The target is a WYL domain-containing protein from Actinomycetes: MTEVSARTWRFRRREAPDAAAHVQEGVASRVYPHQARFLVHAPAGTVRTQISGSAAVVRPRDDERCEVLSGAGNLDAVLMYVLLLGHDFEVLDPPELGRRCRALATRLRSAAARKH

The starting antibody Fv, numbered sequentially along each chain, is: VH: EVKLDETGGGLVQPGRPMKLSCVASGFKLEDYIMNWVRQSPEKGLEWVAQIQYEDEGGETYYSDSVKGRFTISRDDSKSSVYLQMNNLRAEDMGIYYCTSQAGAHSYWGQGTLVTVSA VL: DVVMTQTPLSLPVSLGDQASISCRSSQSLVDSRGNNNLHWYLQKPGQSPKLLIYKADFRASGVPDRFSGSGSGTDFTLKISRVEAEDLGVYFCSQDLQTSTTFGGGTKLEIK

Co-folded model of the target and the binder:
């Protein structure tokens, strides 16, 4: 029964899924936190050894892949965290994170160029 | 309150042109690959055209049935996608949807009806 | 083009029943990254299609967990564990392994 909401956490922070444990579903609200979702090409067990349990949720998808979900107050910070895990990955949510990935790829390719 | 609003459909004679517009609200169009998909009783859902992200060069793709006659374009600053349809045929008749997809998200507009009179 | 074949064309059910819809593609939908590029949509009467399942078994945002997708390669299944009135309509599978997206012909889920 979720008519919610994730509305866009980017504009406004509401009660995070922190110790408060008050979750209000319902209307699309800007107060809900952002959640970044990645498909990571490594077993969930492997990824769990690399991540503190409070930093992200790791859900297995099959023997070789898992889904990583992290709160996204700063999308660049979450992206860097997932990058440092060292596995191939895909961005599932939010779409803006995909655009940031594409921009970063361009900058990294340019940074590696030796000549002009 | 994500929304895609198609406009520009209507009745048109065979051989004539028509331009469809799609305006996005509630999200940034630049984050999405955009498509047109049409629906008719005879052929069901049929993909028509795609336009890539502008930051990837905005490359366009077309189904064989419309290639050379239709042109998709986007203007992210206006949150808009367009479909220029030239030399319309009876087989182009249907409801045209503007659609987006990015990861876990897929949005479809309400559609705009294109009727090609015989 | 990749041909998508759905069965059955019509699926009469009683509320609370389990429902199962099949989609078969003329070629494998697995890409070089190992993803199945198969998606499921529901179109309710008078509405545009809405994404239910992407990449064969990922539920789209806001989709109840009574919907589940399975399968790989060329054979895929959508299951609804307990059909509710709001689930009625036409279900489509689609593939976007290549840019030229193709759709199945649809399965109408209806009462009785």
């Amino acid at each position: 029964m979720t008519e919610v909401s994730a509305r866009t956490w980017r504009f406004r922070r509401r009660e995070a899924p922190d110790a408060a444990a008050h979750v209000q579903e319902g209307v699309a609200s800007r107060v809900y936190p952002h959640q970044a979702r990645f498909l990571v090409h490594a077993p969930a067990g492997t990824v769990r050894t690399q991540i503190s349990g409070s930093a992200a949720v790791v859900r297995p998808r099959d023997d070789e892949r898992c889904e990583v979900l992290s709160g996204a107050g700063n999308l660049d910070a979450v992206l860097m965290y997932v990058l440092l895990l060292g596995h191939d990955f895909e961005v599932l949510d939010p779409p803006e994170l995909g655009r940031r990935c594409r921009a970063l790829a361009t900058r990294l390719r340019s940074a590696a160029a030796r000549k002009h | 309150e994500v929304k895609l609003d198609e406009t520009g459909g209507g009745l048109v004679q065979p051989g004539r042109p028509m331009k469809l517009s799609c305006v996005a609200s509630g999200f940034k169009l630049e984050d999405y690959i955009m498509n047109w998909v049409r629906q008719s009783p005879e052929k069901g859902l049929e993909w028509v055209a795609q336009i890539q992200y502008e930051d990837e060069g905005g490359e366009t793709y077309y189904s064989d049935s419309v290639k050379g006659r239709f042109t998709i374009s986007r203007d992210d600053s206006k949150s808009s996608v367009y479909l220029q349809m030239n030399n319309l045929r009876a087989e182009d008749m249907g409801i045209y949807y503007c659609t987006s997809q990015a990861g876990a998200h897929s949005y479809w507009g309400q559609g705009t009806l294109v009727t090609v009179s015989a | 083009d990749v041909v998508m074949t759905q069965t059955p064309l019509s699926l009469p059910v009683s509320l609370g029943d389990q429902a199962s819809i099949s989609c078969r593609s003329s070629q494998s939908l697995v890409d070089s990254r190992g993803n199945n590029n198969l998606h499921w949509y529901l179109q309710k009467p008078g509405q545009s299609p809405k994404l239910l399942i992407y990449k064969a078994d990922f539920r789209a945002s806001g989709v109840p967990d009574r919907f589940s997708g399975s399968g790989s390669g060329t054979d895929f299944t959508l299951k609804i564990s307990r059909v509710e009135a709001e689930d009625l309509g036409v279900y489509f599978c689609s593939q976007d392994l290549q840019t030229s997206t193709t759709f199945g012909g649809g399965t109408k889920l209806e009462i009785k």

All structures here are models, and every statement about binding is a prediction drawn from them, not a measurement.

Heavy Y53E replaces a CDR-H2 tyrosine that lies against target R102. Should the binder carry this mutation, its predicted affinity will fall sharply. No reliable pose emerges. Although glutamate can pair with arginine, the result suggests that the broad tyrosine ring serves better than another acid beside heavy D55 and E56.

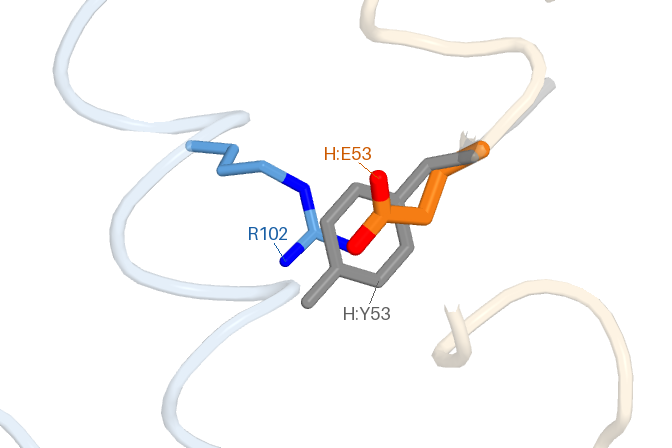
Heavy Y53E is overlaid on the template's pose near target R102, with the old side chain gray, the new one orange and target residues blue. Here and below, any dashes link polar atoms that lie close in one sampled model; a bond that most other predictions lack is treated as absent in the text.

Heavy D31K reverses the charge of a CDR-H1 residue that touches target P95 and E96 and forms a salt bridge with R99. Light F58W enlarges a CDR-L2 ring resting on target L39, R61 and L92. For this variant, the modelled interface binds far worse, and its geometry is uncertain. Lysine facing target R99 is a plausible cause, though the two mutations cannot be separated.

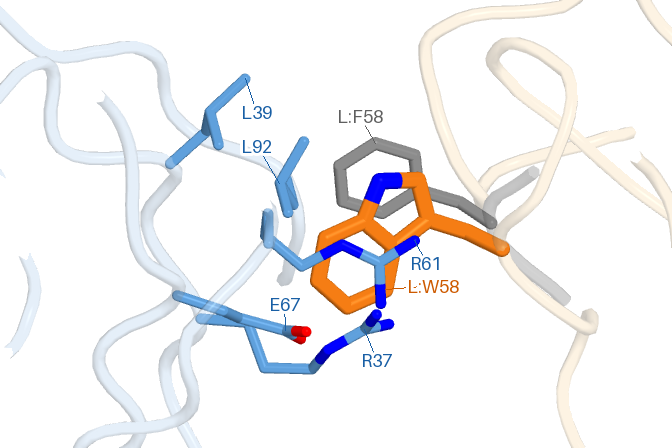
Light F58W is overlaid on the template's pose among target R37, L39, R61, E67 and L92.

Heavy D31N, Y32I, Y53H and D55L alter the residues that meet the target's helical face at P95, E96, R99 and R102. The variant shows greatly reduced predicted binding. It has no dependable pose, but removing both aspartates forfeits the salt bridges to target R99 and R102, which probably contributes.

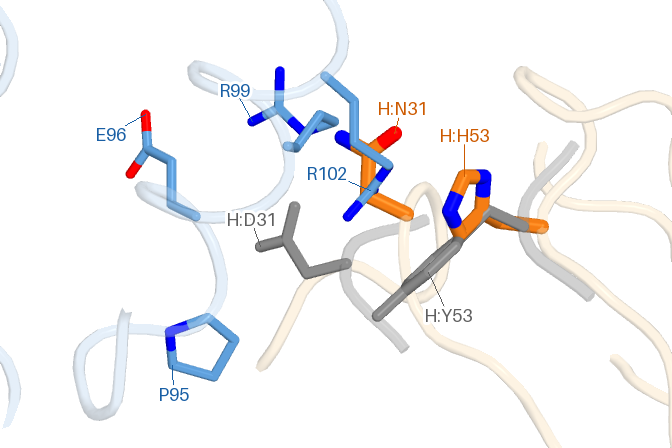
Heavy D31N and Y53H are overlaid on the template's pose beside target P95, E96, R99 and R102.

Light R33Y and N35F replace CDR-L1 partners of target E90, the asparagine also bonding to R65. With them, light Y54D removes a framework hydrogen bond to target R37, and light F58V shrinks the ring over target L39, R61 and L92. Modelled with the target, this variant is seemingly a much weaker binder. It cannot be placed with confidence, perhaps because polar pairing and packing are sacrificed together.

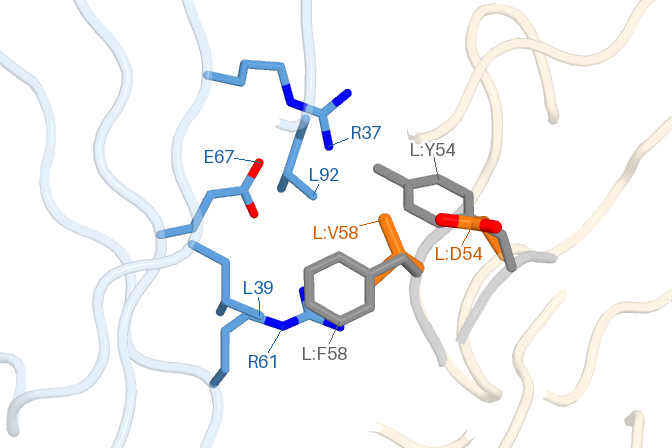
Light F58V and Y54D are overlaid on the template's pose near target R37, L39, R61, E67 and L92.

Light K55N removes a CDR-L2 salt bridge to target E90, while light F58L exchanges the nearby ring for leucine. With these mutations, predicted affinity holds roughly steady, and the template is kept. Light N55 grazes target R61, and light L58 packs against R61 alone. Backbone hydrogen bonds from heavy A104 to target L92 and from light D57 to target R61 also disappear. The contacts do not explain why these losses cost so little.

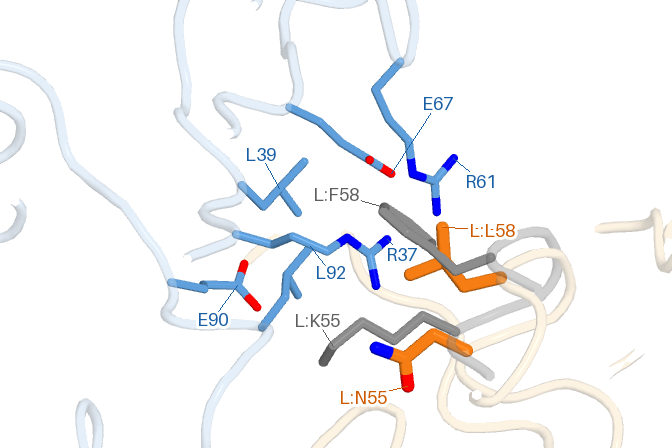
Light F58L and K55N are shown with target R37, L39, R61, E67, E90 and L92.

Heavy D31H and Y53D change partners of target R99 and R102. In CDR-H3, heavy A102Y and A104Y enlarge alanines that respectively touch target P95 and bond through the backbone to target L92. The resulting interface is predicted to bind far worse, with no trustworthy pose. Two tyrosines may crowd this close approach, but the lost salt bridge and ring at heavy 31 and 53 could also be responsible.

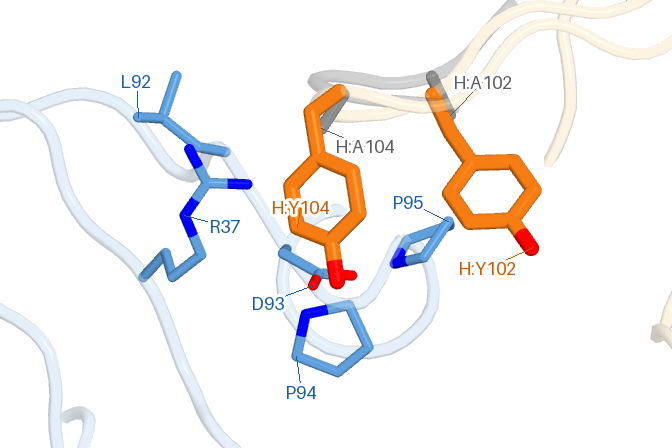
Heavy A104Y and A102Y are overlaid on the template's pose near target R37, L92, D93, P94 and P95.

Heavy Y32L replaces a ring lying on target P95, and heavy G103A adds a methyl group where CDR-H3 only brushes target V91 and L92. The variant shows improved predicted binding and becomes the template. In a shifted pose, heavy L32 still meets target P95 and heavy A103 packs against target L92, although heavy D31 nears the like charge of target E96. The added nonpolar contact may help, but neither mutation is tested alone.

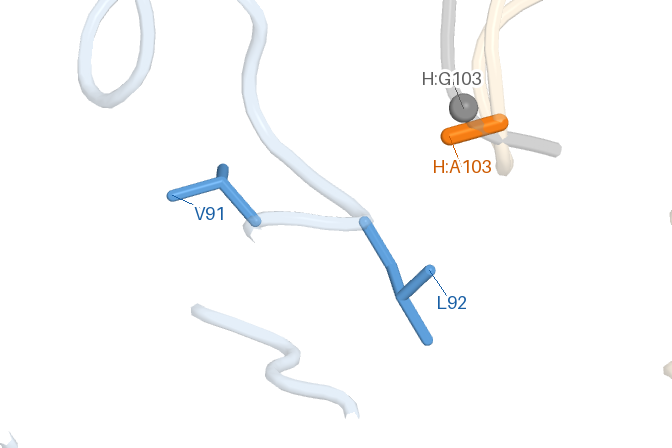
Heavy G103A is shown beside target V91 and L92.

Heavy E30Y removes a salt bridge to target R99, and heavy H105W enlarges a residue on target P95. Light Y54R replaces the hydrogen-bond partner of target R37, and light F58Q the ring now touching target L39, R61, E67 and L92. In the model, this variant appears a far weaker binder and lacks a convincing pose. Less complementary charge around the target's arginines is one possible reason.

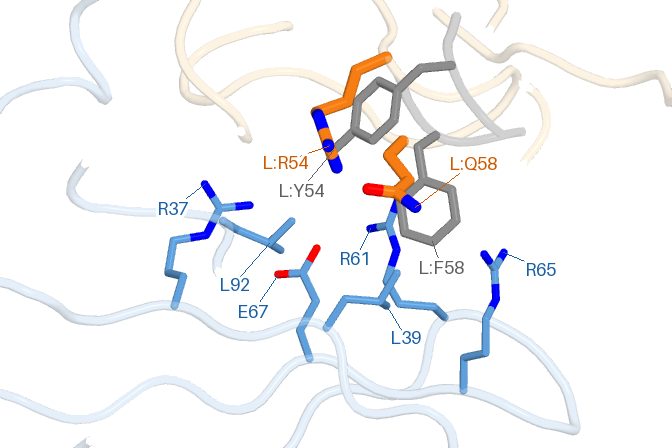
Light F58Q and Y54R are shown with target R37, L39, R61, R65, E67 and L92.

Heavy A103V enlarges the side chain resting on target L92. With this mutation alone, predicted affinity rises, and the variant becomes the template. The pose adjusts and the contact persists, so the branched valine probably covers the target leucine more fully.

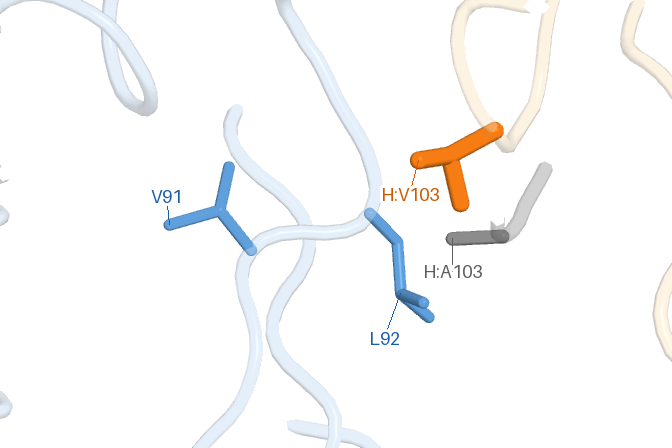
Heavy A103V is shown beside target V91 and L92.

Heavy D31H replaces an aspartate paired with target R99, and heavy L32W enlarges its neighbor on target P95. For this variant, the computed interface binds much worse. Heavy H31 touches target P95, E96 and R99 without a salt bridge, while heavy W32 stays on P95. The pose moves, and heavy A104 loses its backbone bond to target L92 and its packing on D93. Lost charge pairing, added bulk or both may be to blame.

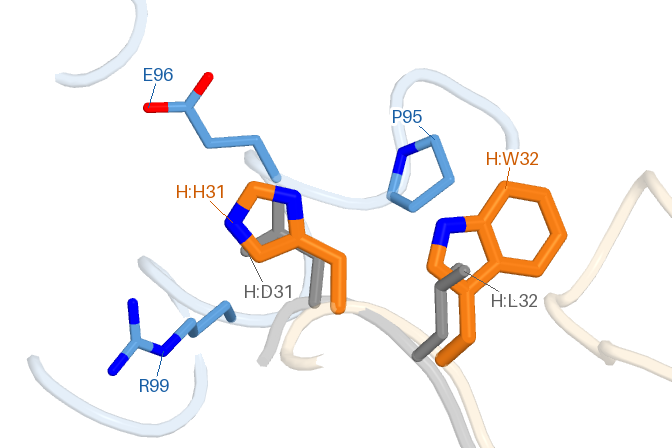
Heavy D31H and L32W are shown with target P95, E96 and R99.

Heavy K28T removes a positive charge near target R99, heavy L32Y restores the tyrosine on target P95, and heavy S106K changes a residue with no lasting contact. Light F58W enlarges the ring on target L39, R61, E67 and L92. The variant shows stronger predicted binding and becomes the template. Light W58 and heavy Y32 keep those partners, while heavy T28 and K106 make no stable contact.

As the pose shifts, light R33 and K55 gain backbone hydrogen bonds with target R65 and R61 respectively, and heavy H105 packs on target P95. Heavy A104 loses its hold on target L92 and D93, and light K55 its salt bridge to target E90. Reduced repulsion and a broader ring are plausible benefits, though neither is isolated. The tryptophan's acceptance here points toward heavy D31K as the earlier liability.

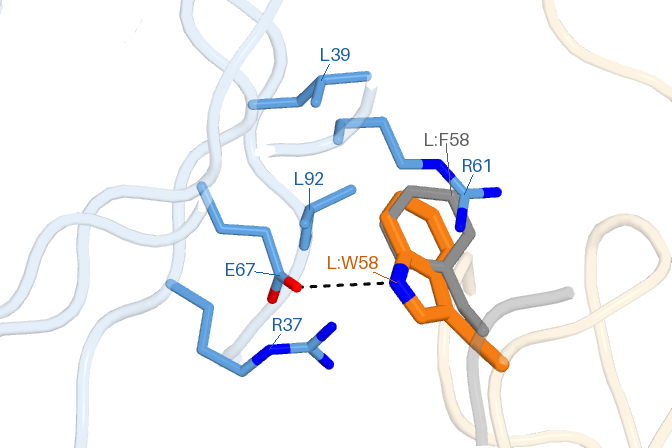
Light F58W is shown among target R37, L39, R61, E67 and L92.

Heavy V103G strips away the side chain on target L92. Modelled in the complex, this variant is seemingly a much weaker binder. Glycine only skims target V91 and L92, and in the altered pose light R33 and Y54 lose hydrogen bonds to target R65 and R37. Heavy A104 regains its bond to target L92 and light K55 its salt bridge, but these do not compensate. Valine likely supplies packing and may also restrain the loop.

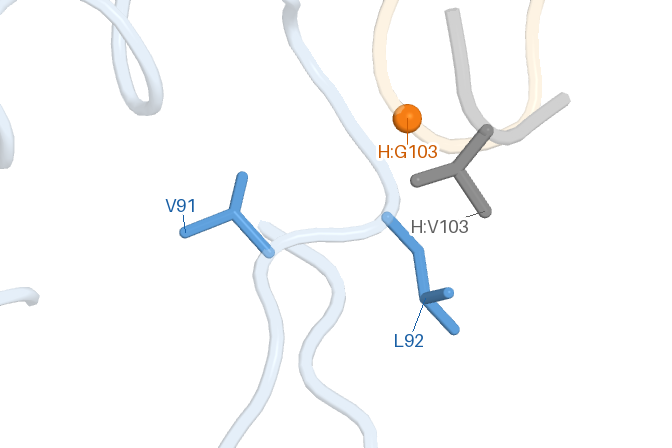
Heavy V103G is shown beside target V91 and L92.

Heavy Q52K and K106D change residues without steady contacts, heavy Y53H replaces the ring on target R102, and light W58F shrinks the one spanning target L39, R61, E67 and L92. Should the binder carry all four, its expected affinity will drop steeply. Heavy H53 packs against and hydrogen-bonds to target R102, but light F58 no longer reaches target E67. The shifted pose loses the bond from heavy H105 to target D93 and the backbone bonds of light R33 and K55. The damage seems distributed, with no single cause identifiable.

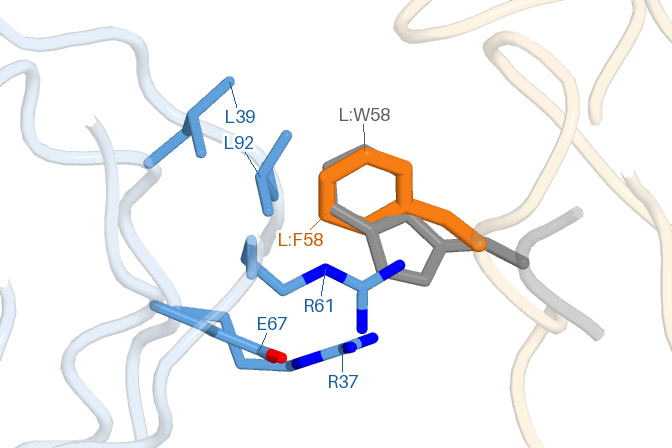
Light W58F is shown among target R37, L39, R61, E67 and L92.

Heavy Y53H and D55N alter the ring and the acid that engage target R102. Heavy V103I lengthens the side chain on target L92, and heavy T28S changes a residue clear of the target. The interface is predicted to bind far worse. Heavy H53 and N55 both hydrogen-bond to target R102, and N55 also to the backbone of target R99, but the salt bridge is gone. The pose moves, heavy I103 makes only glancing contact, and light R33 and K55 lose their backbone bonds. Neutral hydrogen bonds may be poor substitutes for charge pairing, and isoleucine may fit less well.

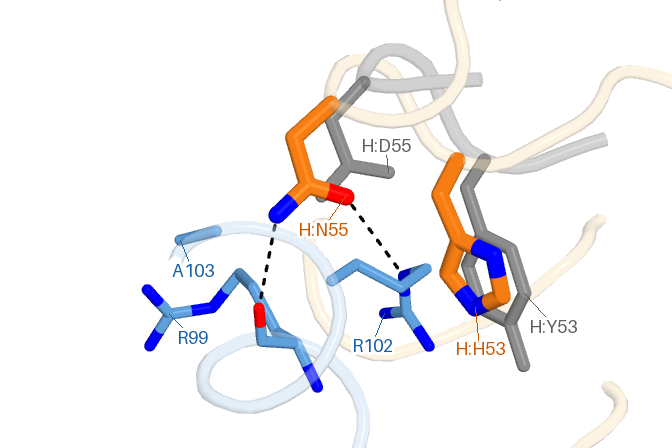
Heavy D55N and Y53H are shown with target R99, R102 and A103.

Heavy A102S adds a hydroxyl beside target P95, and light L97F changes a CDR-L3 residue without a steady contact. The variant shows essentially unchanged predicted binding and is not carried forward. Serine, probably small enough to fit, still touches target P95, while light F97 stays unengaged. Heavy A104 settles against target D93 with no evident net benefit.

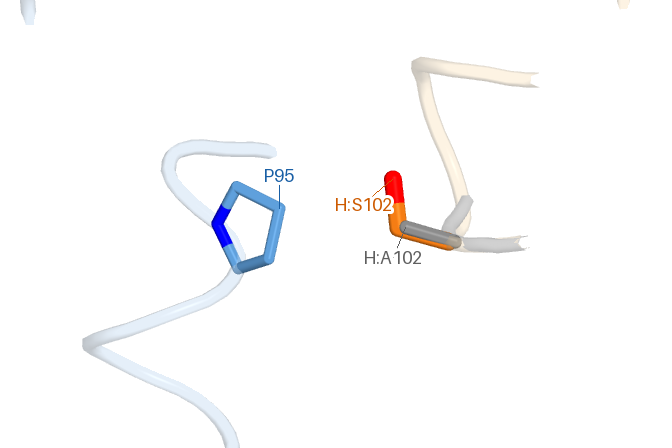
Heavy A102S is shown beside target P95.

Light G34L adds a side chain where CDR-L1 brushes target R65. In the model, this variant seems no different as a binder, and the template stands. The pose shifts and light L34 forms a backbone hydrogen bond with target R65, which suggests little role for the leucine side chain itself.

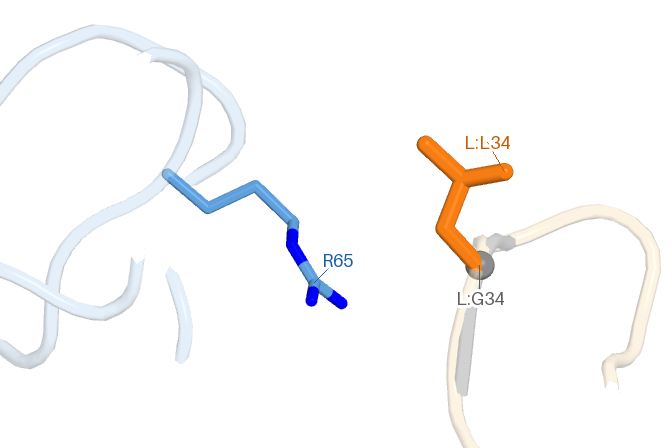
Light G34L is shown beside target R65.

The best design carries heavy K28T, G103V and S106K and light F58W. Its modelled interface is confident, and it is predicted to bind far better than the start: VH: EVKLDETGGGLVQPGRPMKLSCVASGFTLEDYIMNWVRQSPEKGLEWVAQIQYEDEGGETYYSDSVKGRFTISRDDSKSSVYLQMNNLRAEDMGIYYCTSQAVAHKYWGQGTLVTVSA VL: DVVMTQTPLSLPVSLGDQASISCRSSQSLVDSRGNNNLHWYLQKPGQSPKLLIYKADWRASGVPDRFSGSGSGTDFTLKISRVEAEDLGVYFCSQDLQTSTTFGGGTKLEIK

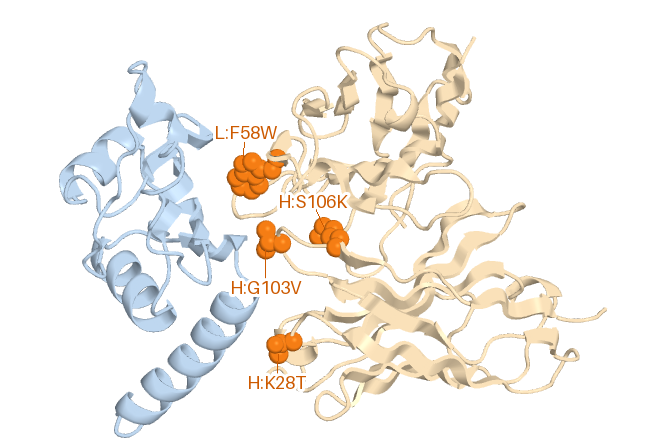
The final complex is shown with the target pale blue, the binder pale orange and side chains that differ from the start as orange spheres.

On the target's helical face, the predictions favor acids at heavy 30, 31 and 55 to pair with R99 and R102, and tyrosine at heavy 53 against R102. Target P95 accepts tyrosine or leucine at heavy 32 and a small residue at heavy 102, with heavy H105 bonding to target D93 alongside.

On the strands, the clearest preference is for valine at heavy 103 against target L92. Tryptophan at light 58 suits the neighboring patch, though that evidence comes from combined mutations. The favored model also keeps light R33 and N35 at target E90 and R65, light Y54 at target R37, and light D57 at target R61. The predictions argue against glycine at heavy 103 and glutamate at heavy 53 and, less directly, against removing the heavy-chain acids or placing positive charge near target R99.